# Redesigning a minibinder against a pineapple jacalin-type lectin

The binder covered an exposed β-strand edge and the neighbouring aromatic and aliphatic side chains of a jacalin-type lectin domain-containing protein from Ananas comosus.

Target sequence: MGVVKEGPWGGDKEGKPFDTKTVGWILGFEVWYDDYITGIRFNYKQDGFEIWTPVQISRRLTGIRVTVDSKDNLTVVRSLTLVAGPNISYGPYGSSGAGNSFSANGTNIVGFFGRSSTELINAIGIYINT

Starting 79-residue minibinder: LRKKRYRVQVQFYGFPTEEQYEKAKEELLERYADSAEEIIEGENFVKVTVNVNGVRYIYILFFDGDGFFFSDVVEEEIQ

Folding the sequences together gives this model.
Amino acid sequence: MGVVKEGPWGGDKEGKPFDTKTVGWILGFEVWYDDYITGIRFNYKQDGFEIWTPVQISRRLTGIRVTVDSKDNLTVVRSLTLVAGPNISYGPYGSSGAGNSFSANGTNIVGFFGRSSTELINAIGIYINT
Amino acid sequence: LRKKRYRVQVQFYGFPTEEQYEKAKEELLERYADSAEEIIEGENFVKVTVNVNGVRYIYILFFDGDGFFFSDVVEEEIQ
């Protein structure tokens, strides 16, 4: 019961750590990619006020699927899918390959952590309510 | 050949009531009935894809068993 960390999946040495911690509302995200995930940005509720209408309700990422592969002798995130419901997902972004697959599911994702470099996402994990 | 790169941006919204969700669904389908690249309707979701000048806009409305939601997806090739 409560929030748990799942992952990170990917490399454990290269790149710099990032960590949103647990957040109240995930409002959206951006992903940059070619055959690999090259960047990711998360948008979550700012202190003080809602910045757009209609109403934002952050209840909607329930899982993640990740493939991990090698690039230039580094272990990195190759593809990313974020799951919103049984029939609703975003992605896969990047290119699915023969690399190792990982997933986690729960009630809702409340944060992200991992490692990133200038060119690649080396590892990604989630804070998730079970 | 040059390796293509992409960016996707996703934003999430919710509806306070089923009535507002159903109205939004009706308006989305009416607005894009003749111009959408793809319209997919499921039991608990609608997905509308529109391509404008090479940028793909994807509108997804869905009920997840508990709440009524909308996501606004923009996909584009970048340099």

The binder's first strand paired with the backbone of target Leu27, Phe29, Val31 and Tyr33, while other strands reached target Ile88 and Tyr90. All structures and effects on binding were computed rather than measured. Each variant was built on and compared with the template, meaning the best design so far.

## 1. Val10 to Leu

Binder Val10, which paired with target Phe29 and lay against that residue and Tyr90, became Leu. The result was a large predicted loss. No reliable pose emerged, suggesting little room for a longer side chain beside these rings.

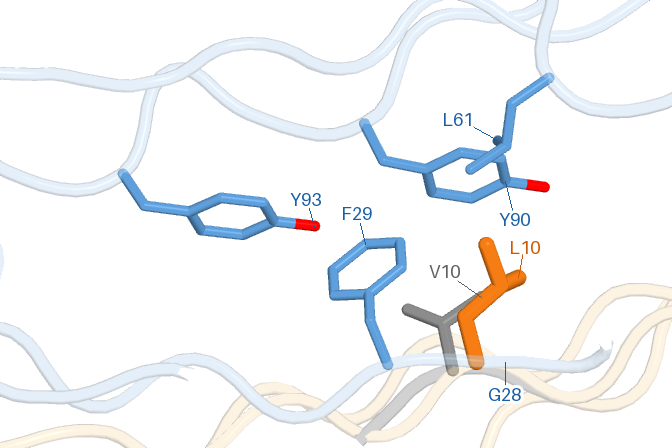
Val10 to Leu near target Phe29, Tyr90 and Tyr93, with the old side chain gray, the new one orange and target residues blue. These views use one predicted model apiece and draw its polar contacts as dashes; the text counts only contacts that most of the models share.

## 2. Phe45 to Tyr

On the binder's third strand, Phe45 rested against target Asn87 and Ile88. Changing it to Tyr brought a predicted gain, and this variant became the template. Tyr45 retained only the Ile88 contact, so the contacts did not explain the gain, although a hydroxyl may suit a partly exposed position.

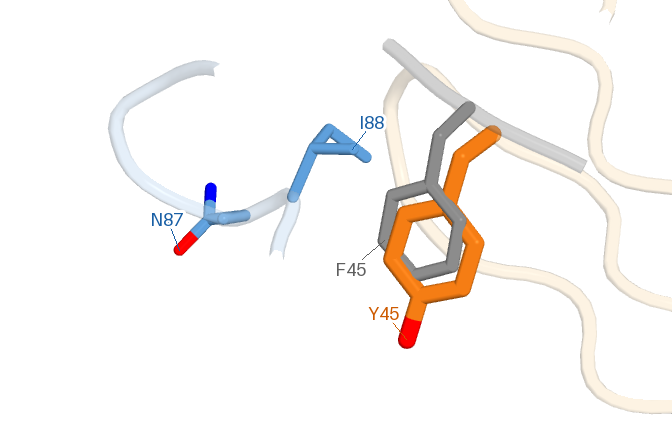
Phe45 to Tyr beside target Asn87 and Ile88.

## 3. Arg7 to Tyr

Tyr replaced binder Arg7, a first-strand residue that formed a salt bridge with target Glu30 and leaned on Trp32. A large predicted loss followed, with no dependable pose. The bulky, neutral ring was probably a poor partner for the glutamate.

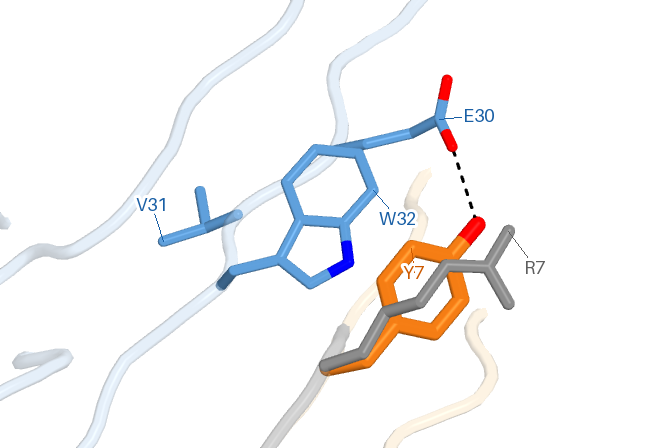
Arg7 to Tyr with target Glu30, Val31 and Trp32.

## 4. Ile78 to Ala

Ile78, in the binder's tail, only grazed target Trp32. Trimming it to Ala caused a large predicted loss. The binder could no longer be placed reliably, which so faint a contact did not explain.

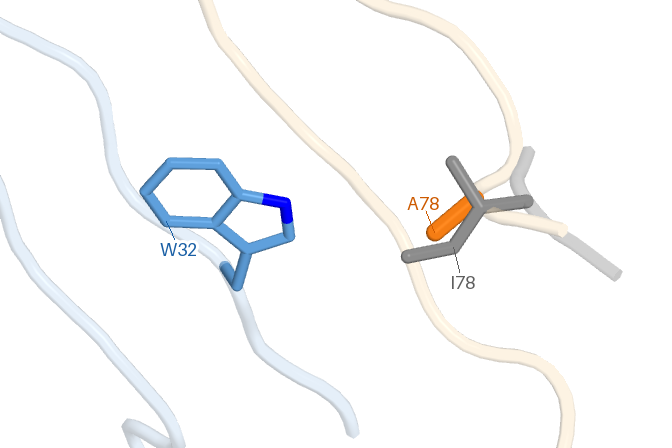
Ile78 to Ala near target Trp32.

## 5. Gln11 to Ile, Gly14 to Pro, Phe69 to Tyr, Gln79 to Asn

Binder Gln11 had brushed the target around Leu27, Gly14 had hydrogen-bonded to the backbone of target Val55, Phe69 had met target Ile57 and Arg59, and Gln79 had no lasting contact. With Ile, Pro, Tyr and Asn in their respective places, predicted binding was about the same, and the template stayed.

Pro14, lacking an amide hydrogen, traded the backbone bond for packing against target Ile57, which Tyr69 gave up. These differences may have offset one another.

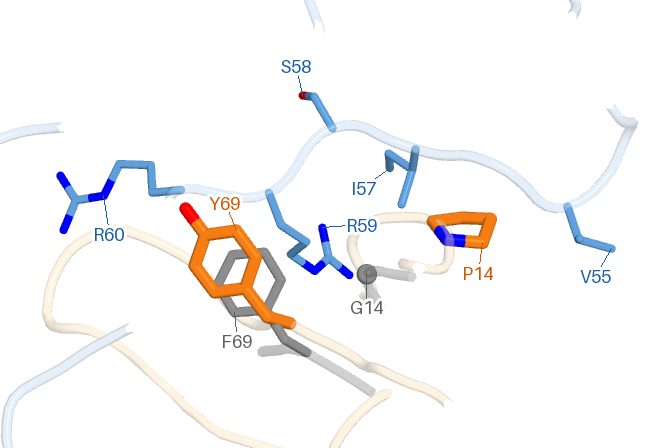
Phe69 to Tyr and Gly14 to Pro near target Val55, Ile57 and Arg59.

## 6. Val10 to Leu

Binder Val10, still against target Phe29 and Tyr90, was changed to Leu on the template carrying Tyr45. The predicted loss was again large. No credible pose formed, consistent with crowding regardless of the change at position 45.

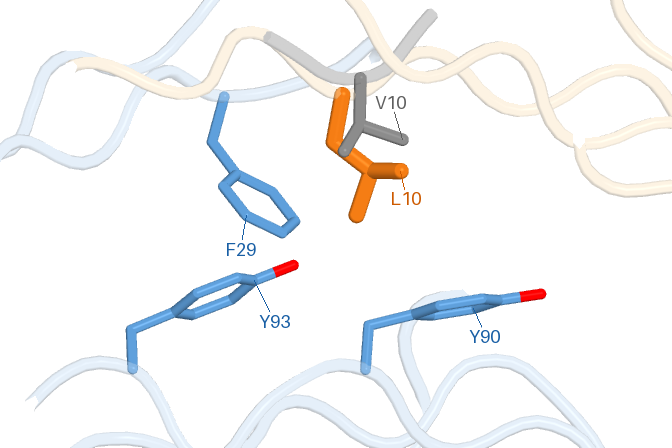
Val10 to Leu among target Phe29, Tyr90 and Tyr93.

## 7. Tyr6 to Glu, Phe12 to Val, Pro16 to Leu, Phe62 to Ile

Binder Tyr6 had paired with target Tyr33, and Phe12 had filled a patch including target Ile26, Phe29, Leu61 and Tyr90. Binder Phe62 had touched target Arg59 and Ile88, while Pro16 had no steady partner.

Together, the four changes produced a large predicted loss and left the pose uncertain. Removing three aromatic rings probably cost considerable packing, though no single change could be blamed.

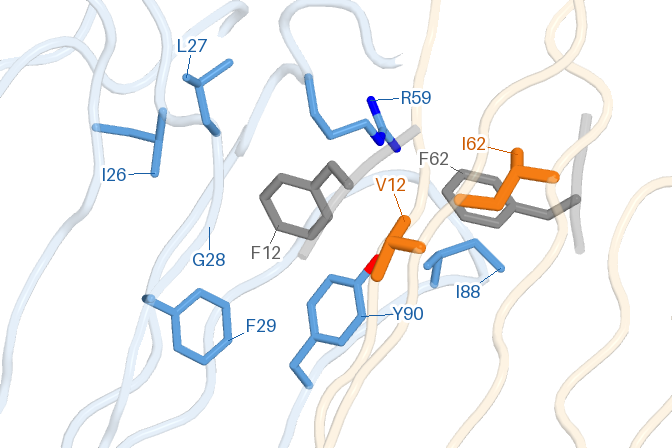
Phe12 to Val and Phe62 to Ile, overlaid on the template's pose, near target Ile26, Phe29, Ile88 and Tyr90.

## 8. Tyr6 to Val, Gln9 to Ser, Gly14 to Glu, Asp64 to Gln

In the template, these binder residues contacted target Tyr33, Glu30, Val55 and Arg59, respectively. Replacing all four led to a large predicted loss.

The pose shifted. Val6 still paired with target Tyr33, but Ser9 and Glu14 made only glancing contacts, and Gln64 lost the salt bridge to target Arg59. Several weakened interactions may have added up.

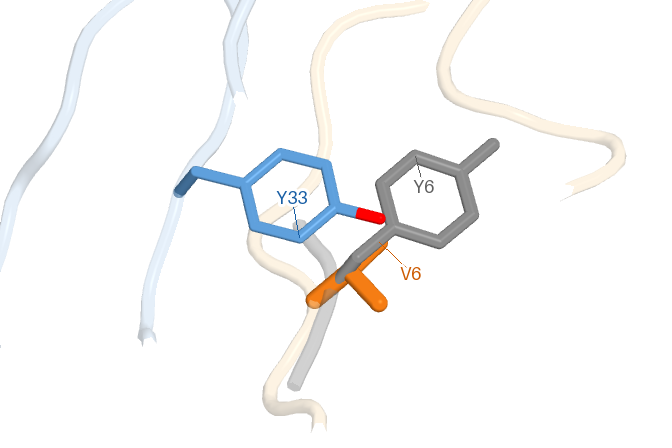
Tyr6 to Val beside target Tyr33.

## 9. Val10 to Met

Met took the place of binder Val10 against target Phe29 and Tyr90. This variant suffered a large predicted loss and had no trustworthy pose. Like Leu, Met is longer than Val and lacks its strand-favoring β-branch, so either size or backbone preference could have mattered.

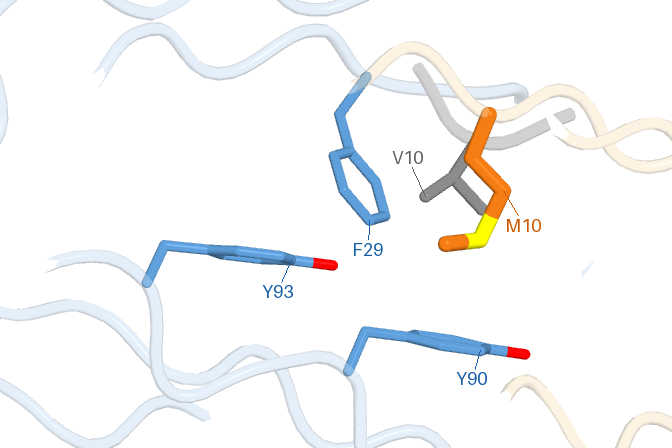
Val10 to Met with target Phe29, Tyr90 and Tyr93.

## 10. Ser71 to Val

Ser71, on the binder's fifth strand, touched and hydrogen-bonded to target Tyr90. Substituting Val gave a predicted loss. Val71 still met the ring but could not make the bond, and binder Val73 lost its own contact with that tyrosine. A small hydroxyl-bearing side chain apparently fitted better.

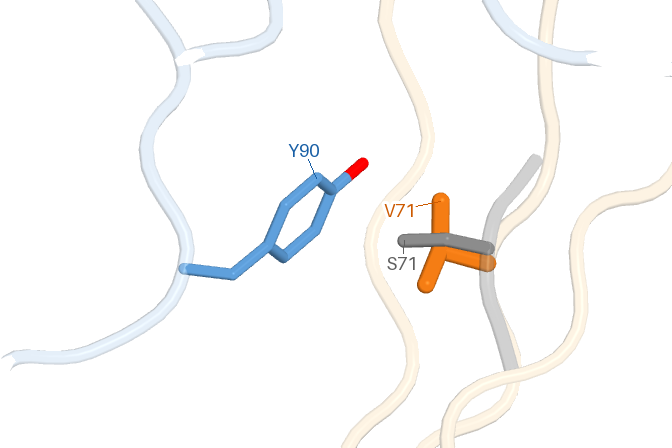
Ser71 to Val next to target Tyr90.

## 11. Gly14 to Ser, Leu61 to Pro, Phe68 to Tyr, Val74 to Ile

Of these four binder strand residues, only Gly14 had a steady partner, the backbone of target Val55. The changes left predicted binding essentially level and were not kept. Ser14 merely skimmed the target loop, and binder Asp64 switched its salt bridge from target Arg59 to Arg60. The Val55 bond appeared dispensable.

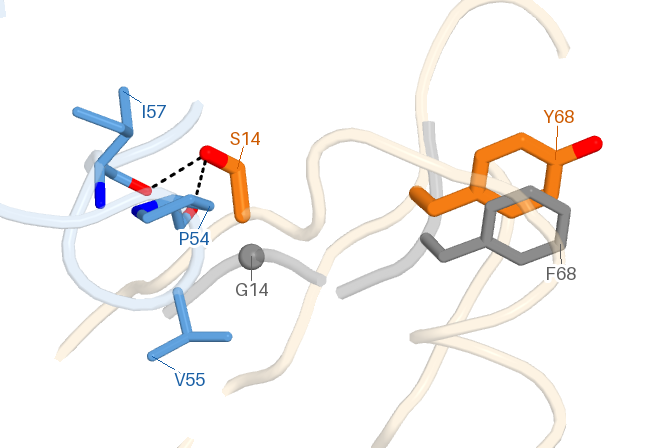
Gly14 to Ser and Phe68 to Tyr near target Pro54, Val55 and Ile57.

## 12. Lys3 to His, Tyr6 to Trp, Val10 to Leu, Glu75 to Val

Binder Lys3 had touched target Asp34, binder Tyr6 and Glu75 had hydrogen-bonded to target Tyr33, and Val10 had met target Phe29 and Tyr90. The combination ended in a large predicted loss without a settled pose. Leu10 had done as much alone, so the other changes could not be judged.

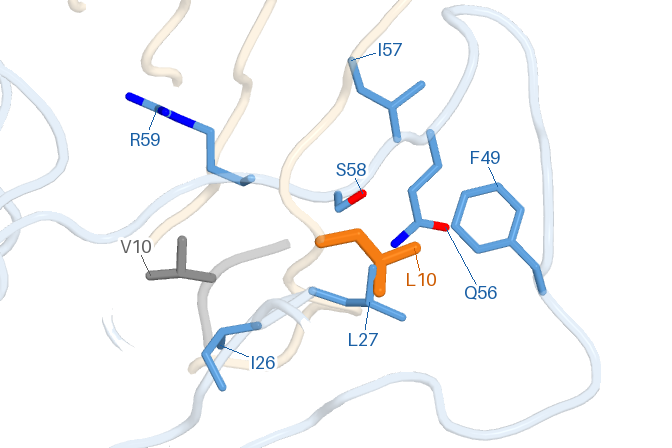
Val10 to Leu, overlaid on the template's pose, with target Ile26, Leu27, Phe49 and Ile57.

## 13. Tyr6 to Val

Binder Tyr6, which paired with and lay against target Tyr33, became Val on its own. That was enough for a large predicted loss, and no convincing pose remained. Since Val generally suits strands, the missing aromatic packing was the likelier cause, and it may also have hurt variant 8.

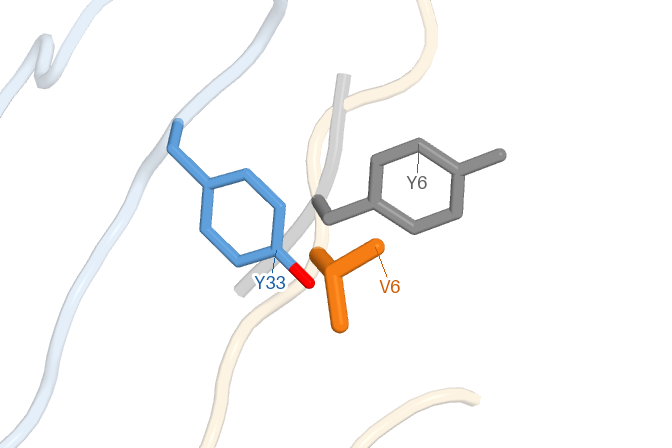
Tyr6 to Val with target Tyr33.

## 14. Phe62 to Val

On the binder's fourth strand, Phe62 reached target Arg59 and Ile88. Shortening it to Val registered as a predicted loss. Val62 kept only Ile88, and binder Phe12 lost touch with target Leu61, suggesting that a large ring here also supported nearby packing.

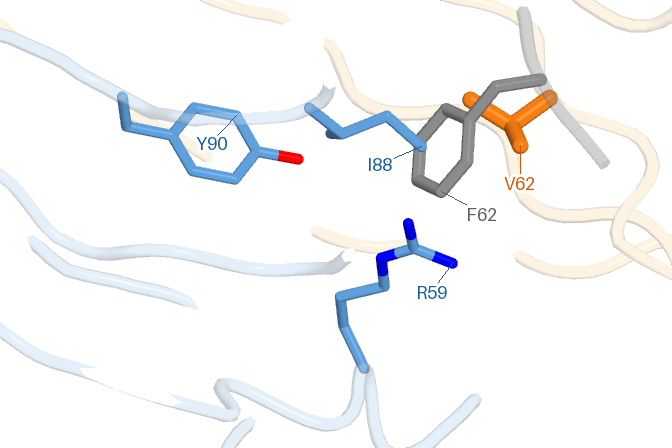
Phe62 to Val near target Arg59, Ile88 and Tyr90.

## 15. Arg7 to His, Gln9 to Val, Gly14 to Val, Phe62 to Trp

Binder Arg7 had engaged target Glu30 and Trp32, Gln9 had touched that same glutamate, Gly14 had bonded to target Val55, and Phe62 had met target Arg59 and Ile88. The four changes delivered a large predicted gain, making this the new template.

His7 hydrogen-bonded to target Glu30 and stayed against Trp32, Val9 kept the Glu30 contact, and Val14 only brushed target Ser58. Trp62 covered target Ala84 and Ile88. Elsewhere, binder Arg5 gained a hydrogen bond to target Thr38 and Tyr45 reached target Asn87, while Asp64 lost its bridge to target Arg59.

A compact polar ring, strand-favoring valines and a broader aromatic surface could all have helped, but none was tested alone.

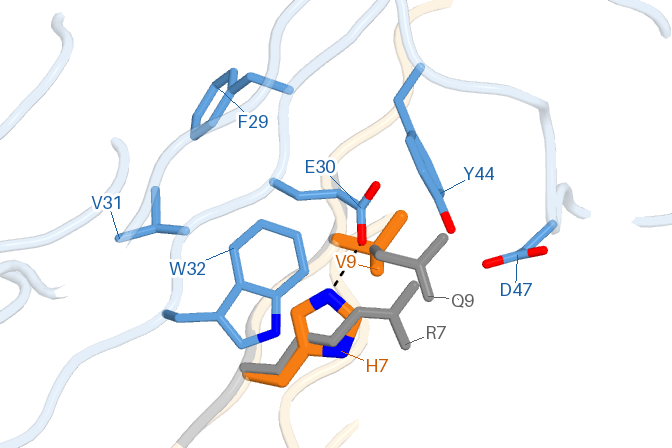
Arg7 to His and Gln9 to Val near target Phe29, Glu30 and Trp32.

## 16. Tyr13 to Phe

Tyr13, on the binder's first strand and in faint contact with target Val55, became Phe. Predicted binding hardly moved, so the template was retained. Phe13 had no steady partner, while binder Lys3 gained a salt bridge with target Asp34. The hydroxyl seemed to contribute little.

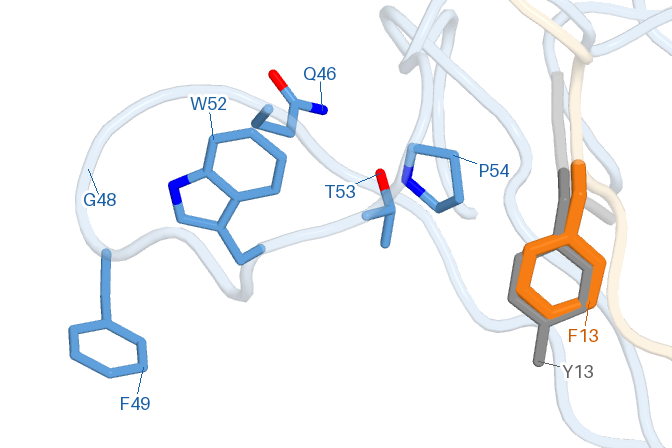
Tyr13 to Phe with target Phe49, Trp52 and Pro54.

## 17. His7 to Tyr, Phe12 to Asp, Arg31 to Leu, Phe70 to Tyr

Binder His7 had contacted target Glu30 and Trp32, and Phe12 had occupied the patch around target Phe29. Binder Arg31, in the helix, and Phe70, on the fifth strand, had no lasting target contacts.

The outcome was a large predicted loss with no reliable pose. A charged Asp in a hydrophobic patch was a plausible cause, but so was Tyr7, given variant 3.

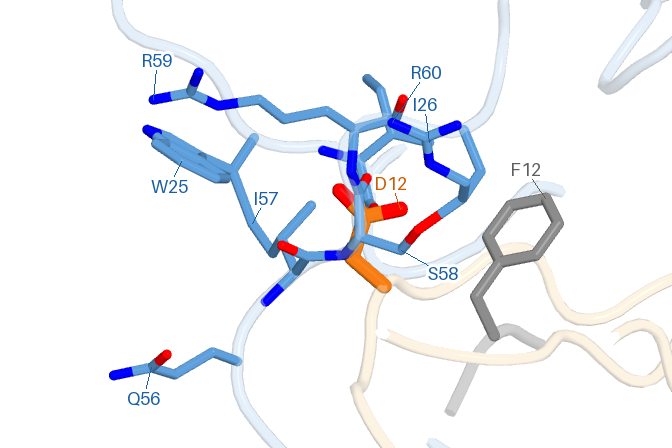
Phe12 to Asp, overlaid on the template's pose, near target Trp25, Ile26, Ile57 and Arg59.

## The best design and what this target wants

Variant 15 was best overall, a large predicted gain over the start. It carried Arg7 to His, Gln9 to Val, Gly14 to Val, Phe45 to Tyr and Phe62 to Trp.

Final sequence: LRKKRYHVVVQFYVFPTEEQYEKAKEELLERYADSAEEIIEGENYVKVTVNVNGVRYIYILWFDGDGFFFSDVVEEEIQ

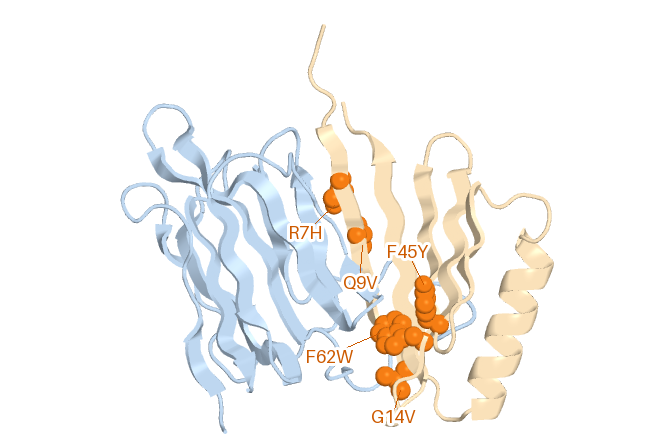
The final complex, with the target pale blue, the binder pale orange and side chains that differ from the start as orange spheres.

The predictions favored a binder strand paired along target Leu27 to Tyr33, carrying aromatic Tyr6, compact Val10 and a partner for target Glu30 at position 7, either His or Arg. Binder Phe12 filled the hydrophobic patch, although it was never changed alone. On the other strands, they favored Tyr45 and a large aromatic at position 62 over target Ile88, with Ser71 hydrogen-bonding to target Tyr90. Binder position 14 accepted several residues in combinations, and position 13 did not need its hydroxyl.

The binder changes to avoid, by these predictions, were longer side chains at position 10, Tyr at 7, Val at 6, 62 or 71, Ala at 78, and probably small or charged residues at 12.